Engineer: A phenylalanine sits near the start of a helix at this site, with a proline-containing loop and several charged side chains nearby. The target is a DUF3806 domain-containing protein from Catenulispora, possibly just one domain of it, and the design is a 79-residue minibinder.

Target sequence: MTSRTKPGGGETGEDMSLPEALAAELTRIAEQYRRLPHSKFALRLEPYGDRARAGHWLASQLTALAQGIESWDSPRPPVWRELPVLGVFALGDQIAVVGNDLLSAYRSLKDPHGILVWTPGEGRVPADEAMAAVLESATALRLAL

Starting binder: PPDSLVRRFYRSFAEFIEELLAADPDSDDLEMAEGLADNLREIIELLEEEGSAASDRAAAEARELLEKLERRIEEIRRR

Predicted starting complex, target first:
């Protein structure tokens, strides 16, 4: 049995930070949508219904959490804005833009573990917990595409 | 002032369209090009609804890009 130890030194590969991991997932997802042939958008993708709906859902989750983080220090939740309705060929770009909004908002937090942020329907939750949930959803979508 | 969400959508989308227009014409996809044109028209409407000077400038740029894309679509259709 070969006893091969994982390389140490300077490498923390087991722990990409939440924003780094999410950025990587969203980059892949945006590119998948930008290159998706039109006929493929209507293909079934559970639990979302189809690939177009999955992408719109993800973009909506990203923009909602970005708003909740940006308003973390407000005593009231933000007025939740809907994304503009655009056709499927803009979807990759929408995901990229609102994903960057979320990443920028999260990276601006001084204590993402201790800060509570607004969410639609769930009140306030820890920022890092909300990001981890979005990362899990993004990863699941990327693997299903 | 910071760019609006719609202006940022436009810039990201425009970069993708410019890449398509720069790509090899022999690989053109008519359905994709027509879909991009439709979505660009939608973005122009959103920019004009915002009504700011910055959004009106972006809409004017978008209309120029749309003209280029429409010419490419006509070229594809003639094949």
């Amino acid at each position: 049995m070969t006893s091969r130890t994982k390389p140490g030194g300077g490498e923390t590969g087991e722990d990409m930070s939440l924003p780094e991991a999410l950025a990587a997932e969203l980059t892949r997802i945006a590119e998948q949508y930008r290159r998706l042939p039109h006929s493929k958008f209507a293909l079934r993708l559970e639990p979302y219904g189809d690939r177009a709906r999955a992408g719109h859902w993800l973009a909506s989750q990203l923009t909602a959490l970005a708003q909740g983080i940006e308003s973390w220090d407000s005593p009231r939740p933000p007025v939740w804005r809907e994304l503009p309705v655009l056709g499927v060929f803009a979807l990759g770009d929408q995901i990229a833009v609102v994903g960057n909004d979320l990443l920028s908002a999260y990276r601006s937090l001084k204590d993402p573990h201790g800060i509570l942020v607004w969410t639609p329907g769930e009140g306030r939750v820890p920022a890092d917990e909300a990001m981890a949930a979005v990362l899990e959803s993004a990863t699941a979508l990327r693997l299903a595409l | 002032p910071p760019d609006s969400l719609v202006r940022r959508f436009y810039r990201s989308f425009a970069e993708f369209i410019e890449e398509l227009l720069a790509a090899d014409p022999d690989s053109d996809d008519l359905e994709m090009a027509e879909g991009l044109a439709d979505n660009l028209r939608e973005i122009i409407e959103l920019l004009e609804e915002e009504g700011s000077a910055a959004s009106d400038r972006a809409a004017a740029e978008a209309r120029e890009l749309l003209e280029k894309l429409e010419r490419r679509i006509e070229e594809i259709r003639r094949r």

Analyst: That phenylalanine is the target's F89. Binder helix 2 lies against it and the preceding loop, while binder helix 1 meets the target helix carrying D93, V97 and D101. Every structure and outcome here is computed, and none is measured. Each mutant is compared with the template, the best design up to that point.

Engineer: Take F9Y, in binder helix 1. The phenylalanine rests against the target's P84, Q94, V97 and V98. What does tyrosine do?

Analyst: The mutant is predicted to bind far worse, so F9 stays. Tyrosine touches the same residues, though binder R8 loses contact with target V97, and binder L46 with target L86. The likely cost is putting a polar hydroxyl into a largely nonpolar patch.

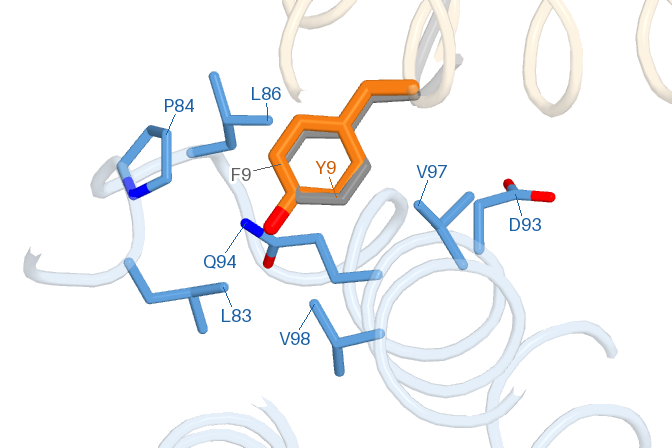
F9Y near target P84, Q94, V97 and V98, with the old side chain gray, the new one orange and target residues blue. Here and below, any dashes link polar atoms that lie close in one sampled model; the text counts only contacts that most of the models share.

Engineer: In helix 2, binder N39 touches target G87 and A90 and hydrogen-bonds to the backbone of F89 and A90. How does N39D fare?

Analyst: It is predicted to boost binding, and becomes the template. Aspartate keeps those hydrogen bonds and lies against G87 and F89, while binder F13 also reaches F89. The first turn of a helix exposes backbone NH groups, which probably suit a negative carboxylate better than a neutral amide.

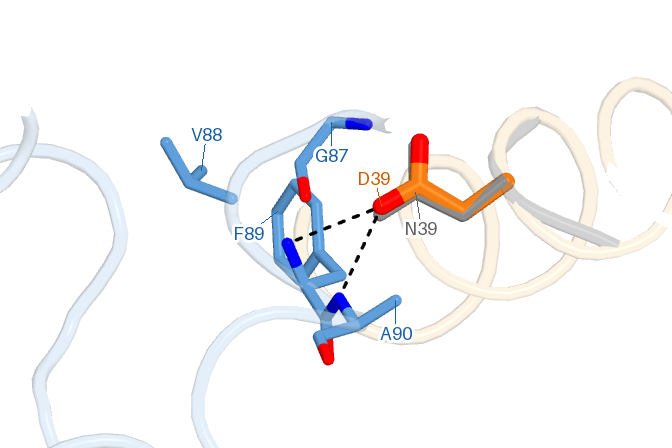
N39D beside target G87, V88, F89 and A90.

Engineer: What about S12R? This helix 1 serine sits against target D93 and hydrogen-bonds to both D93 and R34.

Analyst: That mutant is expected to be a much weaker binder and is dropped. Arginine lies along the target's D93, A96 and V97 without the serine's hydrogen bonds. It seems too long to fit between R34 and D93.

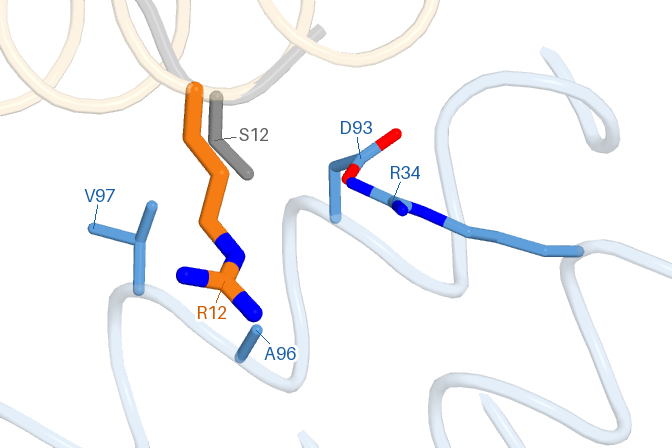
S12R with target R34, D93, A96 and V97.

Engineer: Binder D39 now touches target G87 and F89 and bonds to the backbone of F89 and A90. What happens with D39F?

Analyst: The replacement is predicted to be very harmful, and aspartate remains. The mutant has no reliable placement on the target, so its contacts can't be read. Plausibly the trouble is a bulky ring that cannot accept the backbone's hydrogen bonds.

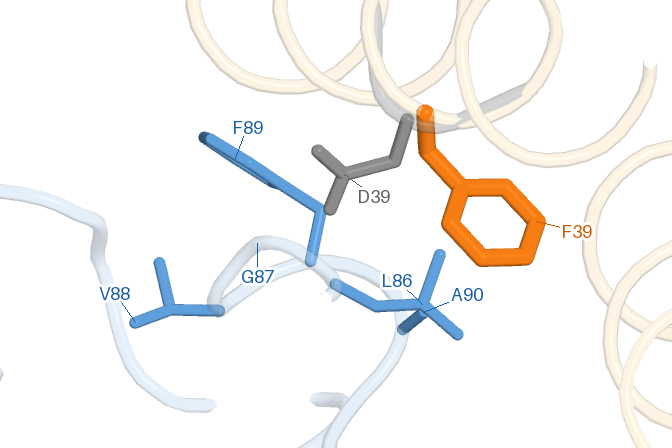
D39F, with the mutant laid onto the template's pose, near target L86 through A90.

Engineer: Binder R8, in helix 1, forms a salt bridge with target D101. How does R8F compare?

Analyst: It is predicted to diminish binding sharply, so R8 is kept. The binder shifts, and the ring settles against target Q67 and R81. Binder S12 trades its hydrogen bond to D93 for one to D101, and binder F13 leaves F89. The salt bridge may help hold helix 1 in register.

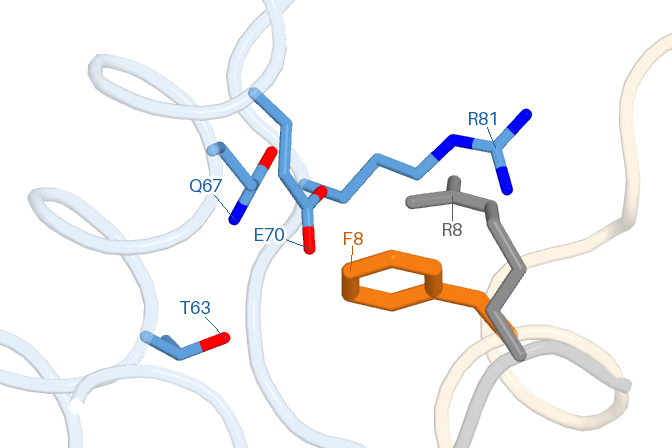
R8F, with the old binder laid onto the new pose, near target T63, Q67, E70 and R81.

Engineer: The binder's L36, in helix 2, leans on target F89. What does L36R do?

Analyst: This mutant is predicted to bind better, so the template now carries N39D and L36R. Arginine still touches F89 and adds a hydrogen bond to the backbone of target R34. Its long stem probably stands in for leucine while its tip reaches a carbonyl. Among other changes, binder V6 meets target P84 and binder M32 meets target P37, though D39 loses its bond to A90.

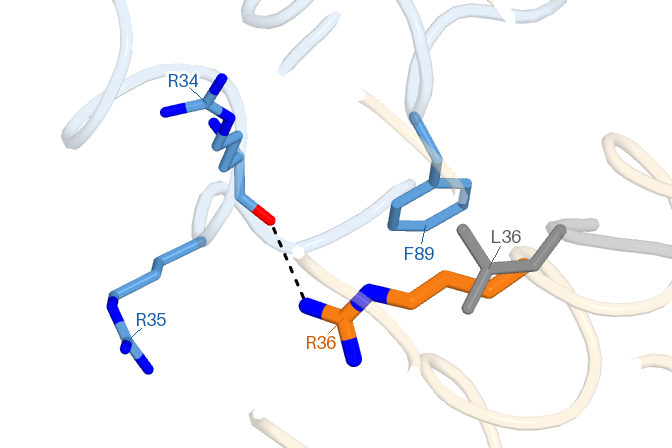
L36R beside target R34, R35 and F89.

Engineer: Early in helix 1, binder L5 lies against target R81. What is the effect of L5A?

Analyst: It is predicted to be harmful, and leucine stays. Alanine makes no consistent contact with the target, and binder V6 comes away from P84. A methyl group is probably too short to cover the surface that leucine reaches.

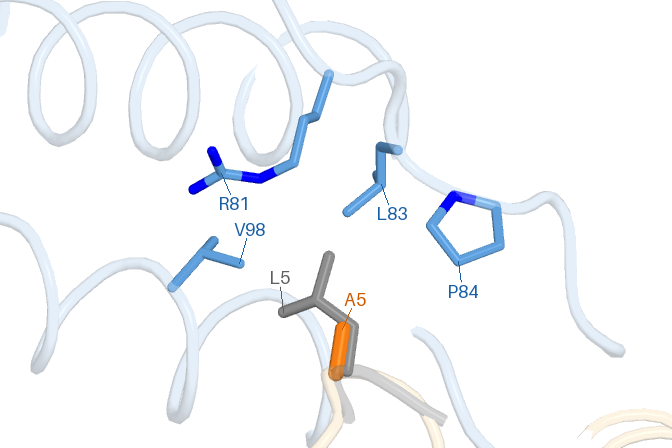
L5A with target R81, L83, P84 and V98.

Engineer: Binder M32, in helix 2, sits among the target's R35, P37 and F89. And M32F?

Analyst: The mutant is expected to be a weaker binder and isn't adopted. The ring keeps those neighbours and adds the target's own L36, but binder D39 loses a hydrogen bond that the template makes to the backbone of target V88. A rigid ring may seat helix 2 less comfortably than flexible methionine does.

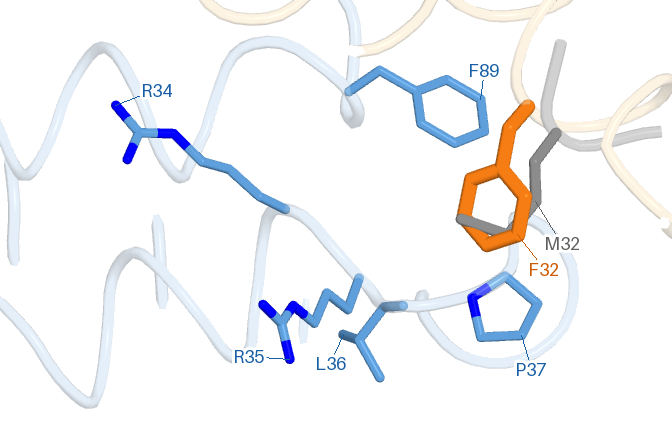
M32F among target R34, R35, L36, P37 and F89.

Engineer: In this template, binder R8 touches target V97 as well as pairing with D101. What follows from R8E?

Analyst: Binding is predicted to be far worse, leaving the template as it is. Glutamate still touches V97 but puts its negative charge close to D101, which likely turns an attraction into a repulsion.

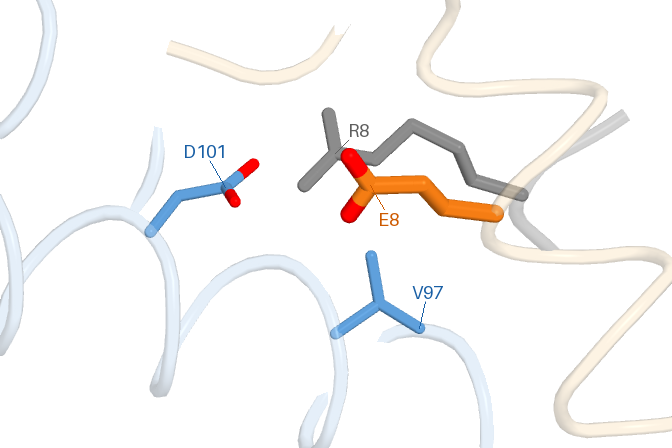
R8E next to target V97 and D101.

Engineer: And R8L, starting from the same contacts with V97 and D101?

Analyst: It is predicted to diminish binding greatly and is set aside. Leucine keeps the V97 contact but cannot form a salt bridge. This suggests that losing the positive charge is costly even without any repulsion.

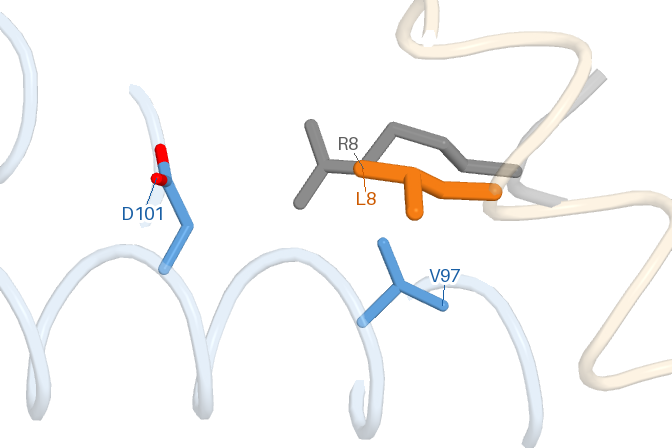
R8L next to target V97 and D101.

Engineer: Farther along helix 1, binder F16 lies against target R34 and R35. How does F16Q come out?

Analyst: The replacement is predicted to be harmless, but with no clear gain the template keeps F16. Glutamine touches R34 and no longer R35, while binder D39 regains its bond to the A90 backbone. An aromatic ring appears to be optional here.

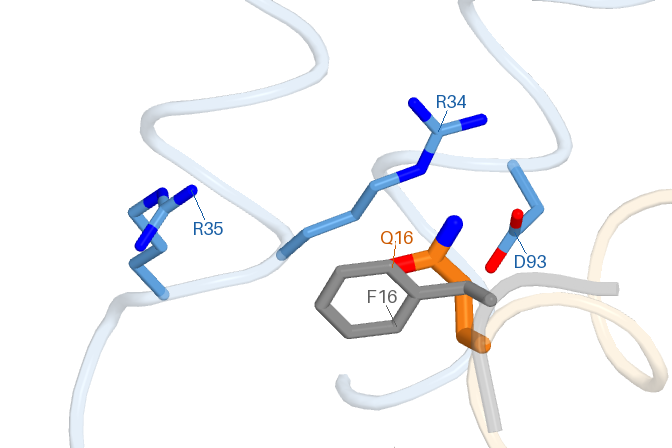
F16Q near target R34, R35 and D93.

Engineer: What about R8K, again replacing the arginine that meets target V97 and D101?

Analyst: That mutant is predicted to bind about as well as the template, which retains arginine. Lysine preserves both the V97 contact and the salt bridge. Set beside phenylalanine, glutamate and leucine, it suggests that this position needs a positive charge on a long side chain.

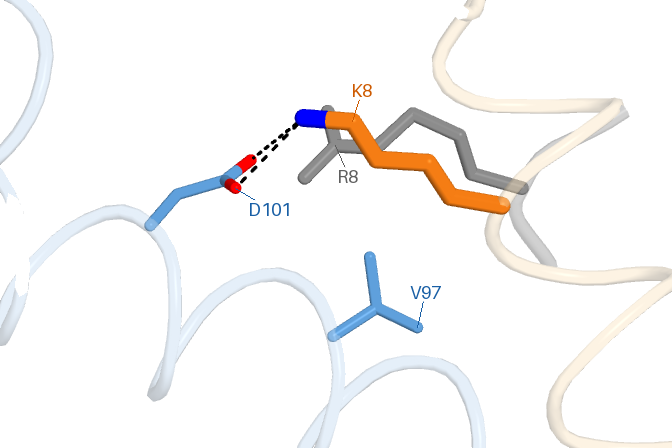
R8K next to target V97 and D101.

Engineer: Binder S12 still hydrogen-bonds to target R34 and D93. What does S12W do?

Analyst: It is expected to make a far weaker binder, so serine remains. No dependable bound arrangement emerges, which leaves no contacts to interpret. Taken with S12R, it suggests there is little room here and that the serine's hydrogen bonds matter.

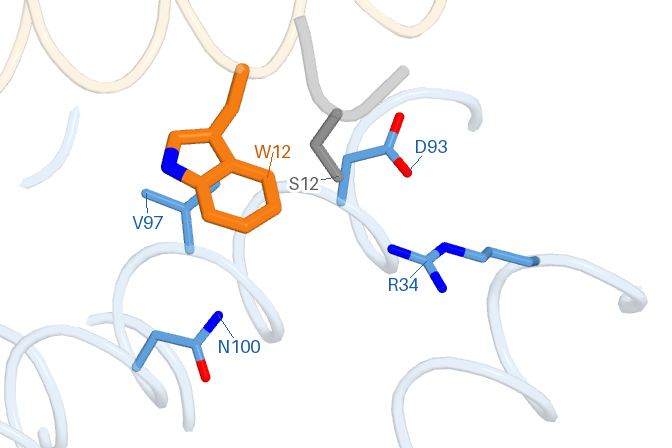
S12W with target R34, D93, V97 and N100.

Engineer: Binder D24 lies in a loop and has no consistent contact with the target. How does D24E fare?

Analyst: Predicted binding is essentially unchanged, and the replacement isn't carried forward. Glutamate also stays clear of the target. Keeping the same charge away from the interface presumably alters little.

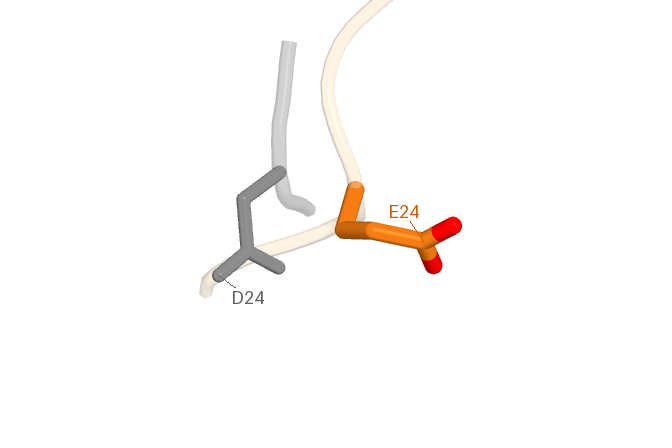
D24E, with no target residue close enough to be drawn.

Engineer: Binder F9 now touches target L86 along with P84, Q94, V97 and V98. What about F9I?

Analyst: It is predicted to be harmless, though F9 stays in the template. Isoleucine reaches all of those except V98. Since it is tolerated and tyrosine isn't, the patch seems to call for a nonpolar side chain, with or without a ring.

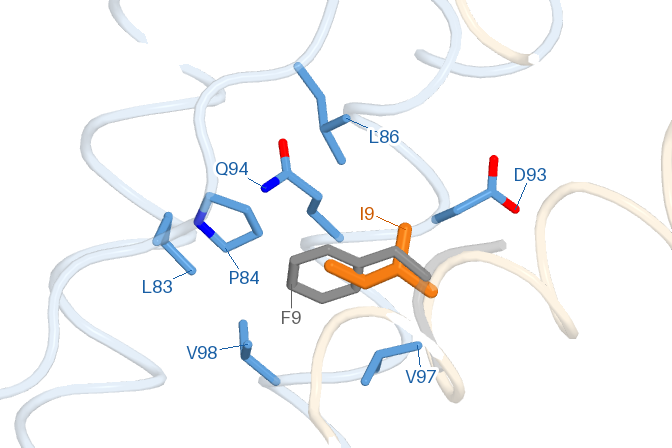
F9I among target P84, L86, Q94, V97 and V98.

Engineer: Binder D39 currently rests on target G87 and F89 and bonds to the backbone of V88 and F89. What happens with D39L?

Analyst: The mutant is predicted to bind much worse and is discarded. Leucine touches target L86, A90 and Q94 instead, with no hydrogen bonds, and binder F13 loses its contacts with F89 and A90 and its backbone bond to D93. Leucine is branched much like aspartate, so the likely problem, as with phenylalanine, is the missing hydrogen-bond acceptor.

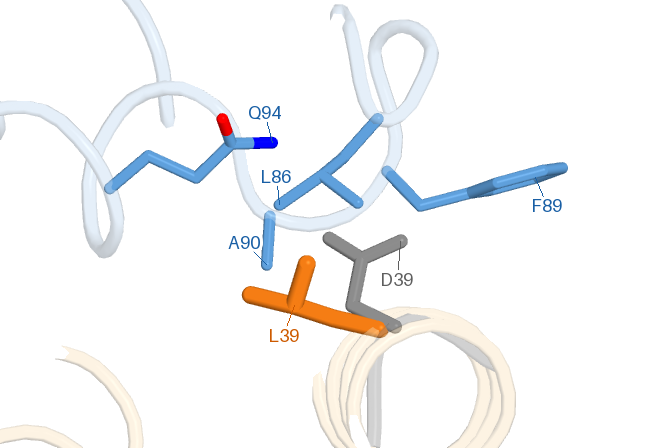
D39L, with the old binder laid onto the new pose, near target L86, F89, A90 and Q94.

Engineer: Back at binder L5, which lies against target R81, what does L5E do?

Analyst: It is predicted to be very harmful, so L5 is retained. Glutamate only grazes target T63 and P84 and forms no salt bridge with R81, and binder V6 again loses P84. Together with L5A, this suggests the position works through nonpolar bulk, even though its neighbour is an arginine.

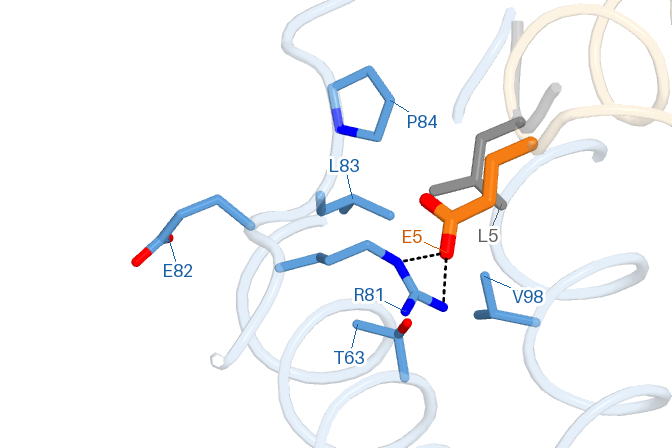
L5E near target T63, R81, E82 and P84.

Engineer: The binder's G35, in helix 2, just brushes target F89. How does G35F compare?

Analyst: The mutant is expected to be about as strong a binder as the template, so glycine stays. The ring lies against target H38 and F89, and binder L46 regains target L86. There seems to be room for it, but the contacts don't explain why the added packing brings no predicted gain.

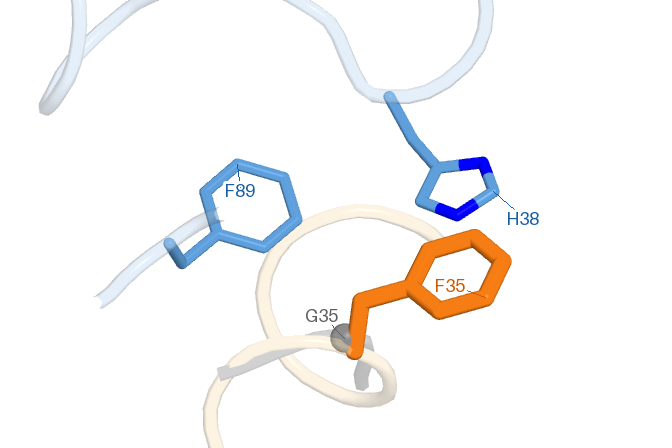
G35F beside target H38 and F89.

Engineer: And M32Y, replacing the methionine that touches target R35, P37 and F89?

Analyst: It is predicted to diminish binding a great deal, and methionine is kept. Tyrosine holds on to F89 and hydrogen-bonds to the backbone of target R34, but leaves R35 and P37. Binder R36 gains a salt bridge with target D93 and a bond to the F89 backbone, while binder V6 loses P84. As with M32F, a rigid ring may fit poorly, and the new polar contacts apparently don't compensate.

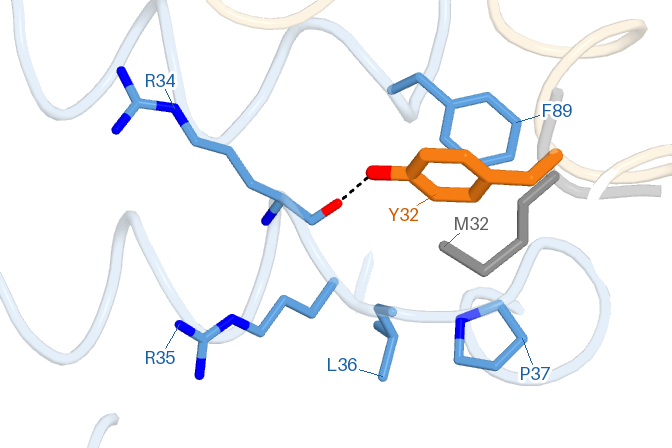
M32Y among target R34, R35, L36, P37 and F89.

Engineer: Which design is best overall?

Analyst: The one carrying N39D and L36R. It is predicted to bind far better than the starting design, and its interface is modelled with confidence.

Final binder: PPDSLVRRFYRSFAEFIEELLAADPDSDDLEMAEGRADDLREIIELLEEEGSAASDRAAAEARELLEKLERRIEEIRRR

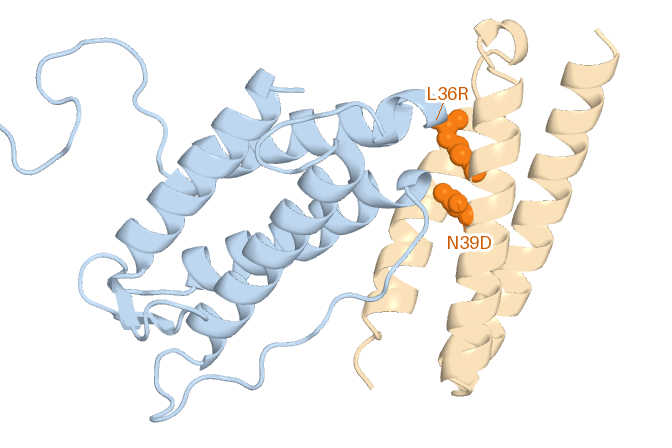
The final complex, with the target pale blue, the binder pale orange and the side chains changed by N39D and L36R as orange spheres.

Engineer: So what does this target want from a binder?

Analyst: On binder helix 2, the predictions favor side chains that surround target F89 and hydrogen-bond to nearby backbone. Position 39 needs an acceptor for the start of the target helix, with aspartate preferred to asparagine. Arginine suits position 36, touching F89 while reaching the backbone of target R34, and flexible methionine suits 32.

On helix 1, they favor arginine or lysine at 8 to pair with target D101, and a small serine at 12 between target R34 and D93. Nonpolar packing comes from leucine at 5 and phenylalanine or isoleucine at 9. Binder V6 and F13 also touch the target, but no mutant tests them. Positions 16, 24 and 35 each tolerate the replacement tried.

The predictions argue against removing the positive charge at 8, putting large side chains at 12 or making 39 hydrophobic. They also disfavor tyrosine at 9, aromatic rings at 32, and a short or acidic side chain at 5.